The target is a CENP-V/GFA domain-containing protein from Hyphomicrobiales.

Target sequence: MRIRTGSCLCGAVGYRVEGEPLRVGLCHCADCRKSSGSAFVFFAVWPRRAFSHSGEIATFAGRSFCPACGSRLFCLREDAAEIRLGSLDSPPTDLAGS

Starting minibinder: NLLDYLEKKVNDKFEIRSDFDESSAWVLEQIYLEFRNTKDPGLRKMYANIFRTFIVDALRYAKKNGDTELAERVKAVALKHIKEVEQ

All structures and binding changes described here are computed predictions, not laboratory measurements.

## Variant 1: I16W and M46V

Together, I16W and M46V are predicted to destabilize the complex, so the starting design stays. Originally, the binder's strand residue Ile16 rests against target Leu26, and Met46, in its third helix, against target Phe42 and Ala96. The variant has no reliable modelled pose, so the contacts cannot explain the loss.

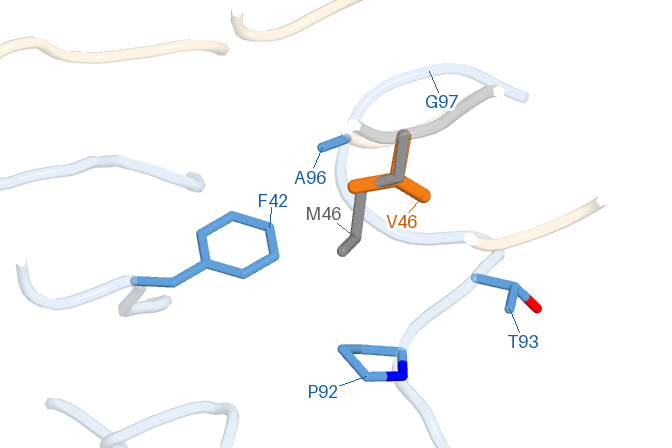
M46V near target Phe42 and Ala96, with the old side chain gray, the new one orange and target residues blue. These views use one predicted model apiece and draw its polar contacts as dashes; the text goes by what most predictions agree on, which may be fewer bonds.

## Variant 2: D19P and I50V

With D19P and I50V, the modelled interaction gets stronger, making this the best design so far. Contacts change little: binder loop position 19 still grazes target His28, and the smaller Val50 still meets target Phe42. Proline may stiffen the loop, though that is only an inference.

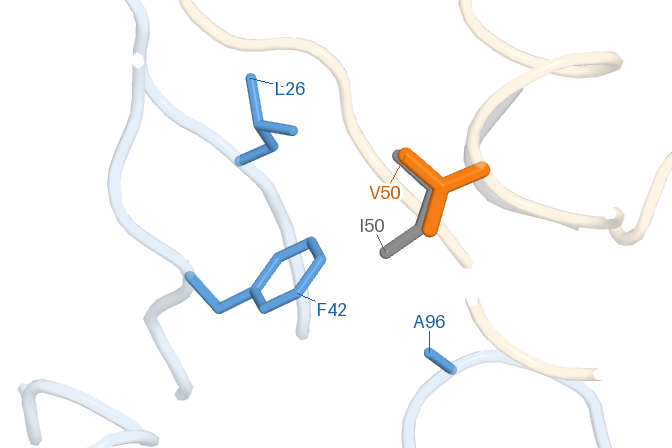
I50V beside target Leu26, Phe42 and Ala96.

## Variant 3: S18G, F20M and M46F

The combination of S18G, F20M and M46F is predicted to be advantageous, and all three carry forward. Binder Gly18 gives up serine's hydrogen bonds to target His28 and Cys29, and Met20 only brushes His28. In exchange, binder Arg17 gains backbone hydrogen bonds with His28, and binder Pro19 settles against Cys29. Glycine's flexibility may permit this rearrangement. Binder Phe46 keeps methionine's partners, target Phe42 and Ala96, now with an aromatic ring.

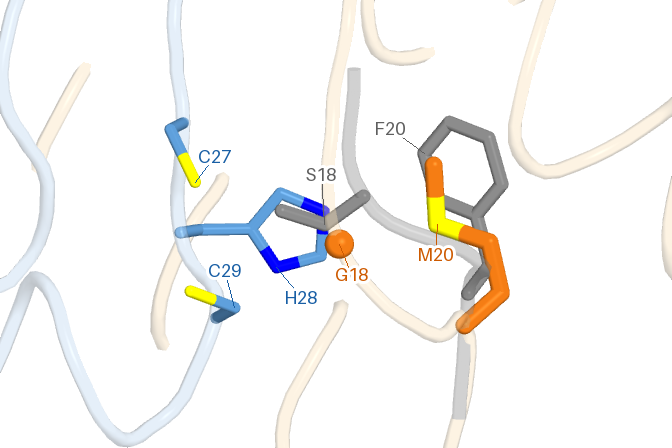
S18G and F20M near target Cys27, His28 and Cys29.

## Variant 4: F46W and F54H

F46W with F54H scores below the best design so far and is dropped. The binder's larger Trp46 additionally reaches target Val24, Leu85 and Leu95, while His54 lies against target His28 as phenylalanine did. Extra contact does not guarantee a better fit: tryptophan may crowd this hydrophobic patch, or the more polar histidine may be responsible.

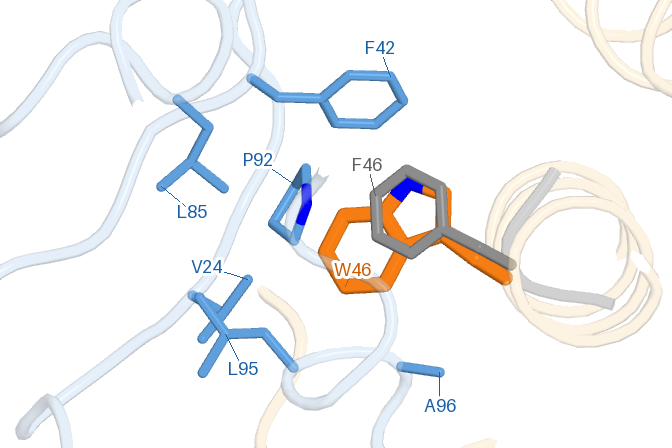
F46W among target Val24, Phe42, Leu85, Leu95 and Ala96.

## Variant 5: G18S, P19D and F46M

Restoring three starting residues with G18S, P19D and F46M is predicted to be harmful, so the reversions are discarded. Binder Ser18 recovers its hydrogen bonds, but binder Arg17 loses those to target His28, and Asp19 lacks proline's contact with target Cys29. Binder Met46 still meets target Phe42 and Ala96. This suggests that the backbone pairing, the ring at 46 or both outweigh serine's bonds.

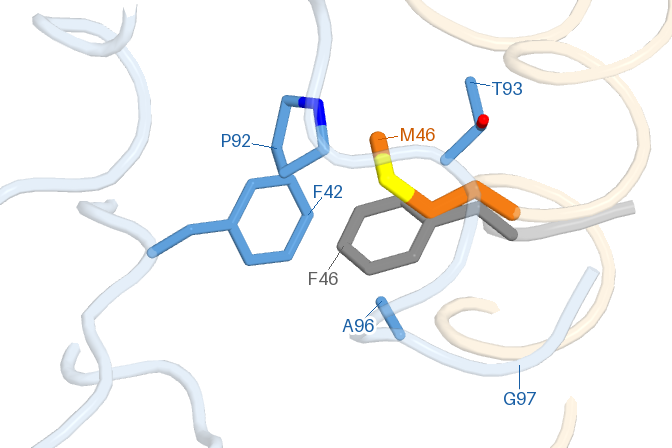
F46M beside target Phe42 and Ala96.

## Variant 6: R17T and F46W

The modelled interaction weakens with R17T and F46W, and neither is kept. On the binder's strand, Thr17 preserves the backbone pairing but loses arginine's packing against target Cys27 and Phe43 and its salt bridge to target Glu82. Binder Trp46 again spreads across the hydrophobic patch. Its presence in both this variant and variant 4 makes it suspect, although it never appears alone.

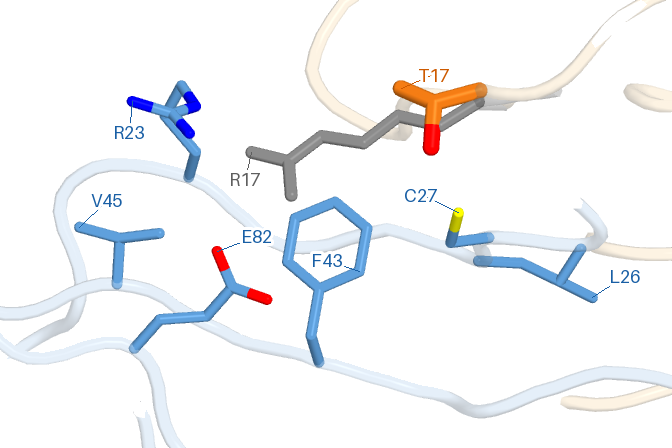
R17T near target Cys27, Phe43 and Glu82.

## Variant 7: R17Q, T53I and F54Y

R17Q, T53I and F54Y are predicted to stabilize the complex and become part of the best design so far. Binder Gln17 forfeits the salt bridge to target Glu82 but, unlike threonine, retains the packing on target Cys27 and Phe43. It also removes a positive charge from beside target Arg23, against which binder Glu15 now packs. In the binder's third helix, Tyr54 adds a hydrogen bond to target His28, and Ile53 lightly touches target Ala96. Any of these could contribute.

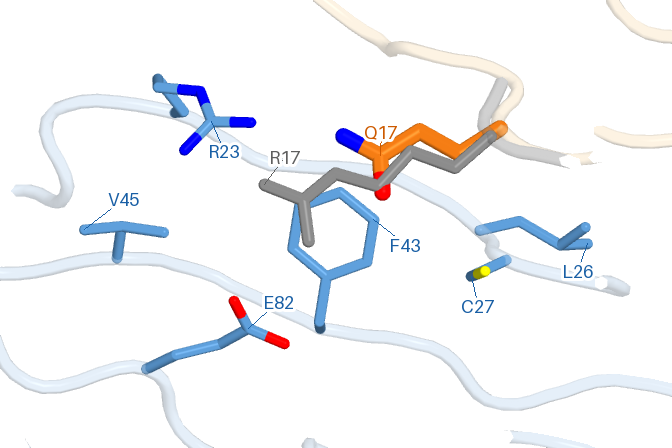
R17Q near target Arg23, Cys27, Phe43 and Glu82.

## Variant 8: K13F and E15K

K13F plus E15K scores far below the best design so far, which stands. Binder Phe13 gains loop contacts with target Leu22, Arg23 and Val24. On the binder's strand, Lys15 keeps its backbone hydrogen bonds but replaces glutamate's salt bridge to target Arg23 with a like charge, the likeliest cause of the drop.

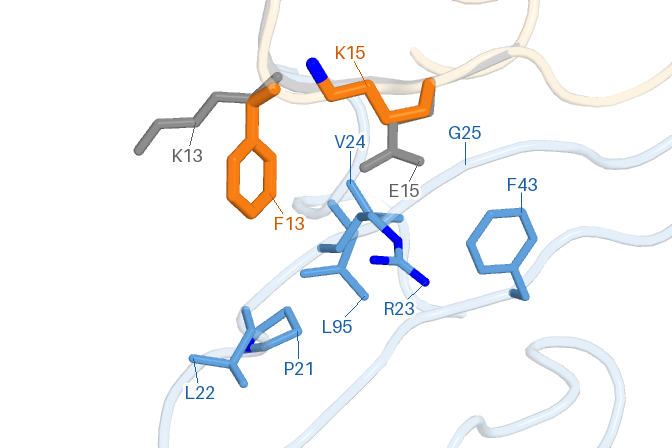
E15K and K13F near target Leu22, Arg23 and Val24.

## Variant 9: E15N, Q17W and N49V

Combining E15N, Q17W and N49V is predicted to be severely damaging, and the variant is set aside. Binder Trp17 adds contact with target Gly25, and binder Val49 reaches target Ser98. Neutral Asn15, however, loses both the salt bridge and the packing with target Arg23. Merely avoiding repulsion at this binder position may not be enough.

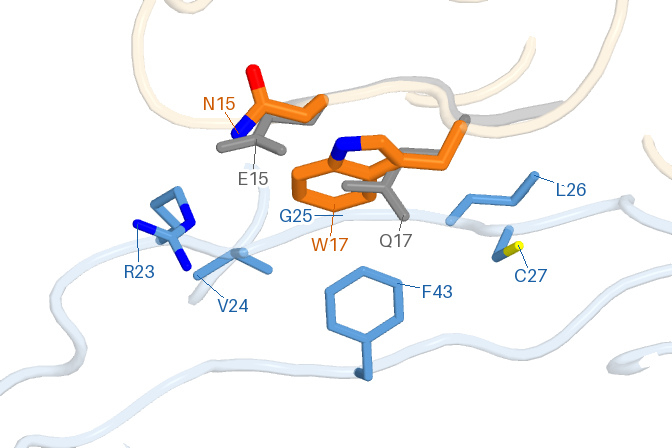
Q17W and E15N near target Arg23, Gly25, Cys27 and Phe43.

## Variant 10: D57K and E69K

D57K and E69K are predicted to be helpful, giving a new best design so far. These positions, in the binder's third and fourth helices, make no lasting target contact before or after. Binder Glu15 picks up packing against target Phe43, but the contacts do not explain how the charge reversals help.

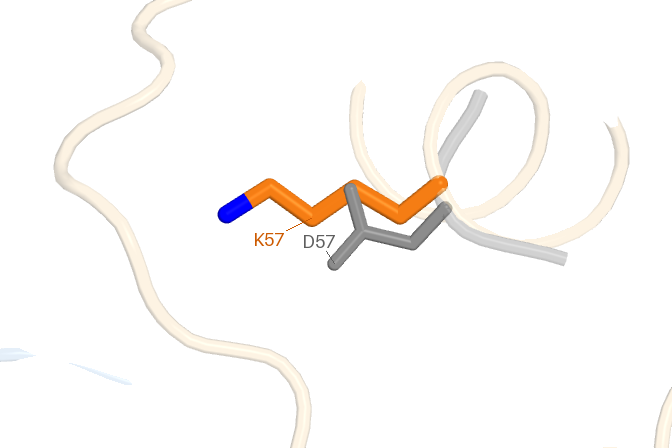
D57K, with no target residue close enough to be drawn.

## Variant 11: K13E and G18A

After K13E and G18A, the modelled interaction gets much weaker, so both are left behind. Binder Glu13 skims target Val24, as lysine did. Binder Ala18 presses more closely on target His28 and Cys29, while binder Glu15 loses target Phe43 and binder Ile31 loses target Leu26. Even a methyl group at 18 may shift the binder, consistent with the serine variants, though the charge reversal at 13 could also matter.

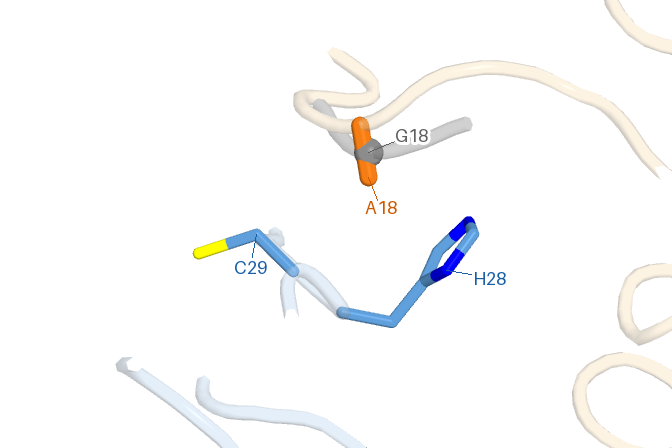
G18A beside target His28 and Cys29.

## Variant 12: I31P and L43I

The pair I31P and L43I scores below the best design so far and is not adopted. Binder Pro31 keeps contact with target Phe40 but loses target Leu26, and proline tends to disrupt helices such as this one. Binder Ile43 makes only glancing contact with target Pro91 and Thr93, where leucine sat snugly. New contacts with target Arg33 and Ser98 apparently do not compensate.

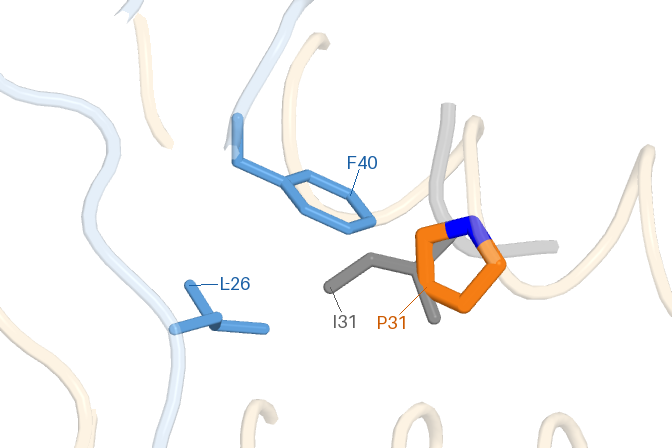
I31P near target Leu26 and Phe40.

## Variant 13: K9H, E15F and N49T

K9H, E15F and N49T are predicted to destabilize the complex sharply and go no further. Binder Phe15 still leans on target Arg23 but loses the salt bridge and the contact with target Phe43, suggesting that packing cannot substitute for charge. Binder Thr49 also trades a hydrogen bond to target Gly97's backbone for packing on target Ala96, and binder His9 loses a faint contact with target Ser98.

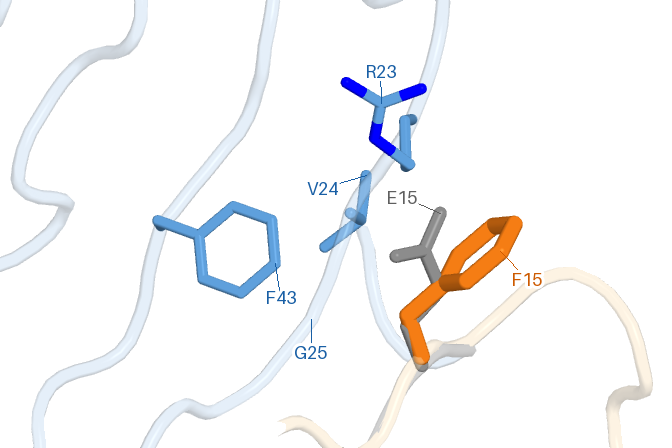
E15F near target Arg23 and Phe43.

## Variant 14: E15D and R52Q

E15D with R52Q is predicted to be very harmful, leaving the best design so far unchanged. Binder position 52 has no persistent target contact in either form. Binder Asp15 keeps the negative charge and backbone pairing but, one carbon shorter than glutamate, loses its side-chain contacts with target Arg23 and Phe43. Reach appears to matter as well as charge.

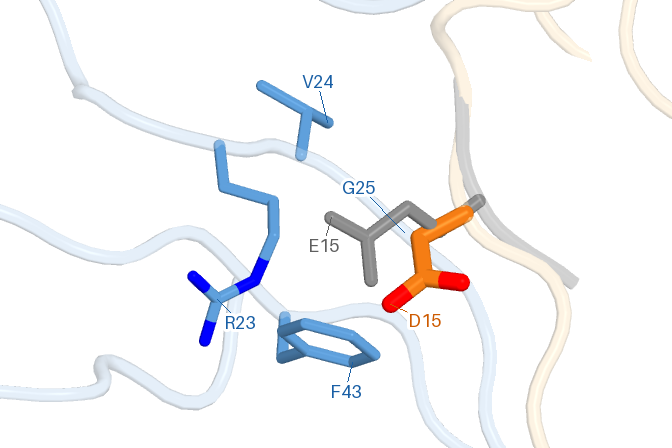
E15D near target Arg23 and Phe43.

## Variant 15: Q17Y, P19S and I31M

The modelled interaction gets weaker with Q17Y, P19S and I31M, and none is retained. Binder Tyr17 adds a hydrogen bond to target Arg23, but neighbouring Glu15 loses its packing on target Phe43, perhaps displaced by the ring. Binder Ser19 loses proline's light touch on target Cys29, while binder Met31 preserves contact with target Leu26 and Phe40.

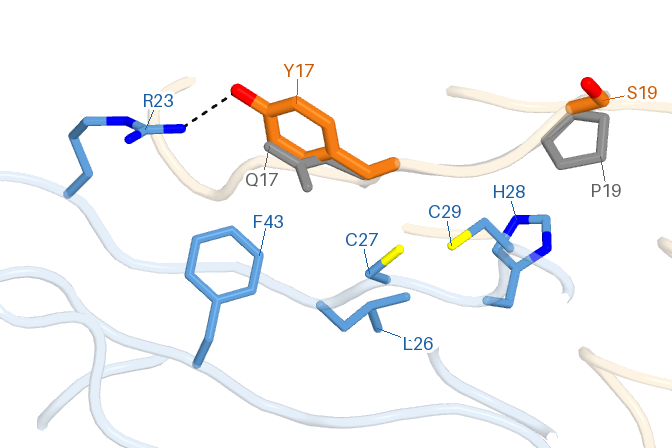
Q17Y and P19S near target Arg23, His28, Cys29 and Phe43.

## Variant 16: V10A, V27T and F46N

Making V10A, V27T and F46N together is predicted to be highly damaging, so the variant is dropped. Binder position 10 stays out of steady contact, and binder Thr27 meets target His28 as valine did. Binder Asn46 hydrogen-bonds to the backbone of target Thr93 but loses target Phe42. A small polar group probably cannot replace the ring on this hydrophobic surface.

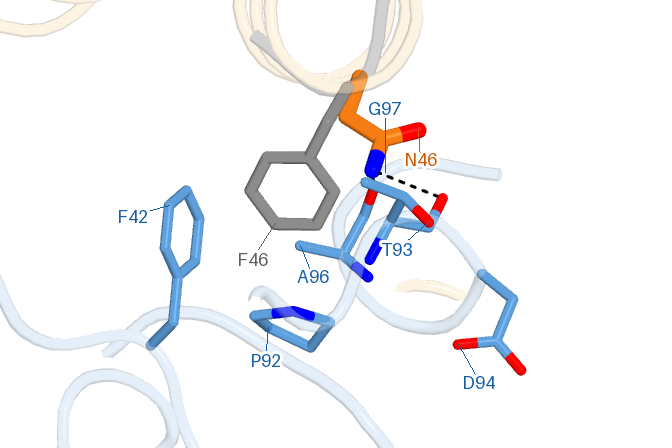
F46N near target Phe42, Thr93 and Ala96.

## Variant 17: F14Q, Q17M and E34W

F14Q, Q17M and E34W score far below the best design so far and are discarded. No dependable pose emerges, so the new contacts are unknown. Previously, binder Gln17 lay along the target's strand and binder Glu34 grazed target Phe40. Binder Phe14 nestled among target Val24, Gly25, Leu26, Phe42 and Ala96, so making it polar is a plausible cause.

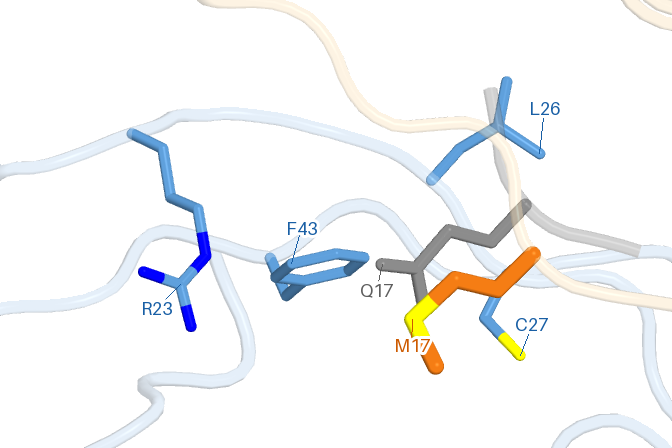
Q17M near target Arg23, Leu26, Cys27 and Phe43.

## What this target wants

The overall best is variant 10, which has a confidently modelled interface and is predicted to bind far better than the start.

Final sequence: NLLDYLEKKVNDKFEIQGPMDESSAWVLEQIYLEFRNTKDPGLRKFYANVFRIYIVKALRYAKKNGDTKLAERVKAVALKHIKEVEQ

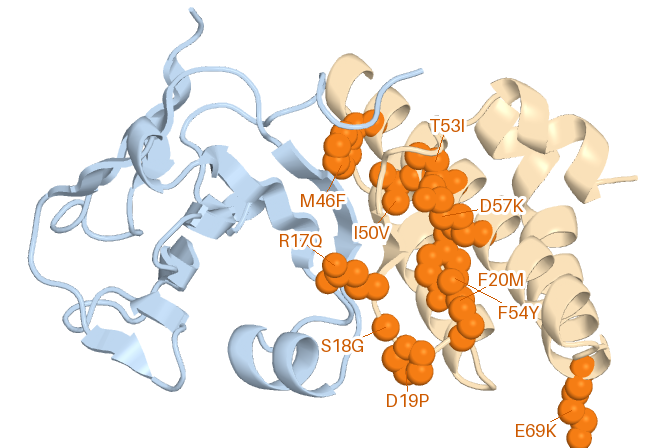
The final complex, with the target pale blue, the binder pale orange and side chains that differ from the start as orange spheres.

The predictions favor a binder strand that pairs its backbone with target Val24, Leu26 and His28. Glutamate at binder position 15 is the clearest preference: every variant replacing it loses the salt bridge to target Arg23 and fares much worse, although each carries other changes too. Next to it, the favored combination is neutral Gln17, packed on target Cys27 and Phe43, followed by Gly18 and Pro19.

The target's hydrophobic face, around Leu26, Phe40 and Phe42, is best served in these models by binder Phe14, Ile16, Ile31, Phe46 and Val50. Binder Leu43 covers target Pro91 and Thr93, while binder Tyr54 offers target His28 both a ring and a hydrogen bond.

The predictions argue against polar replacements at binder positions 14 and 46, tryptophan at 46, bulky rings at 17, a side chain at 18 and proline at 31. Because the changes come in groups, these preferences remain inferences, but they repeatedly favor a side chain that fits over one that simply touches more of the target.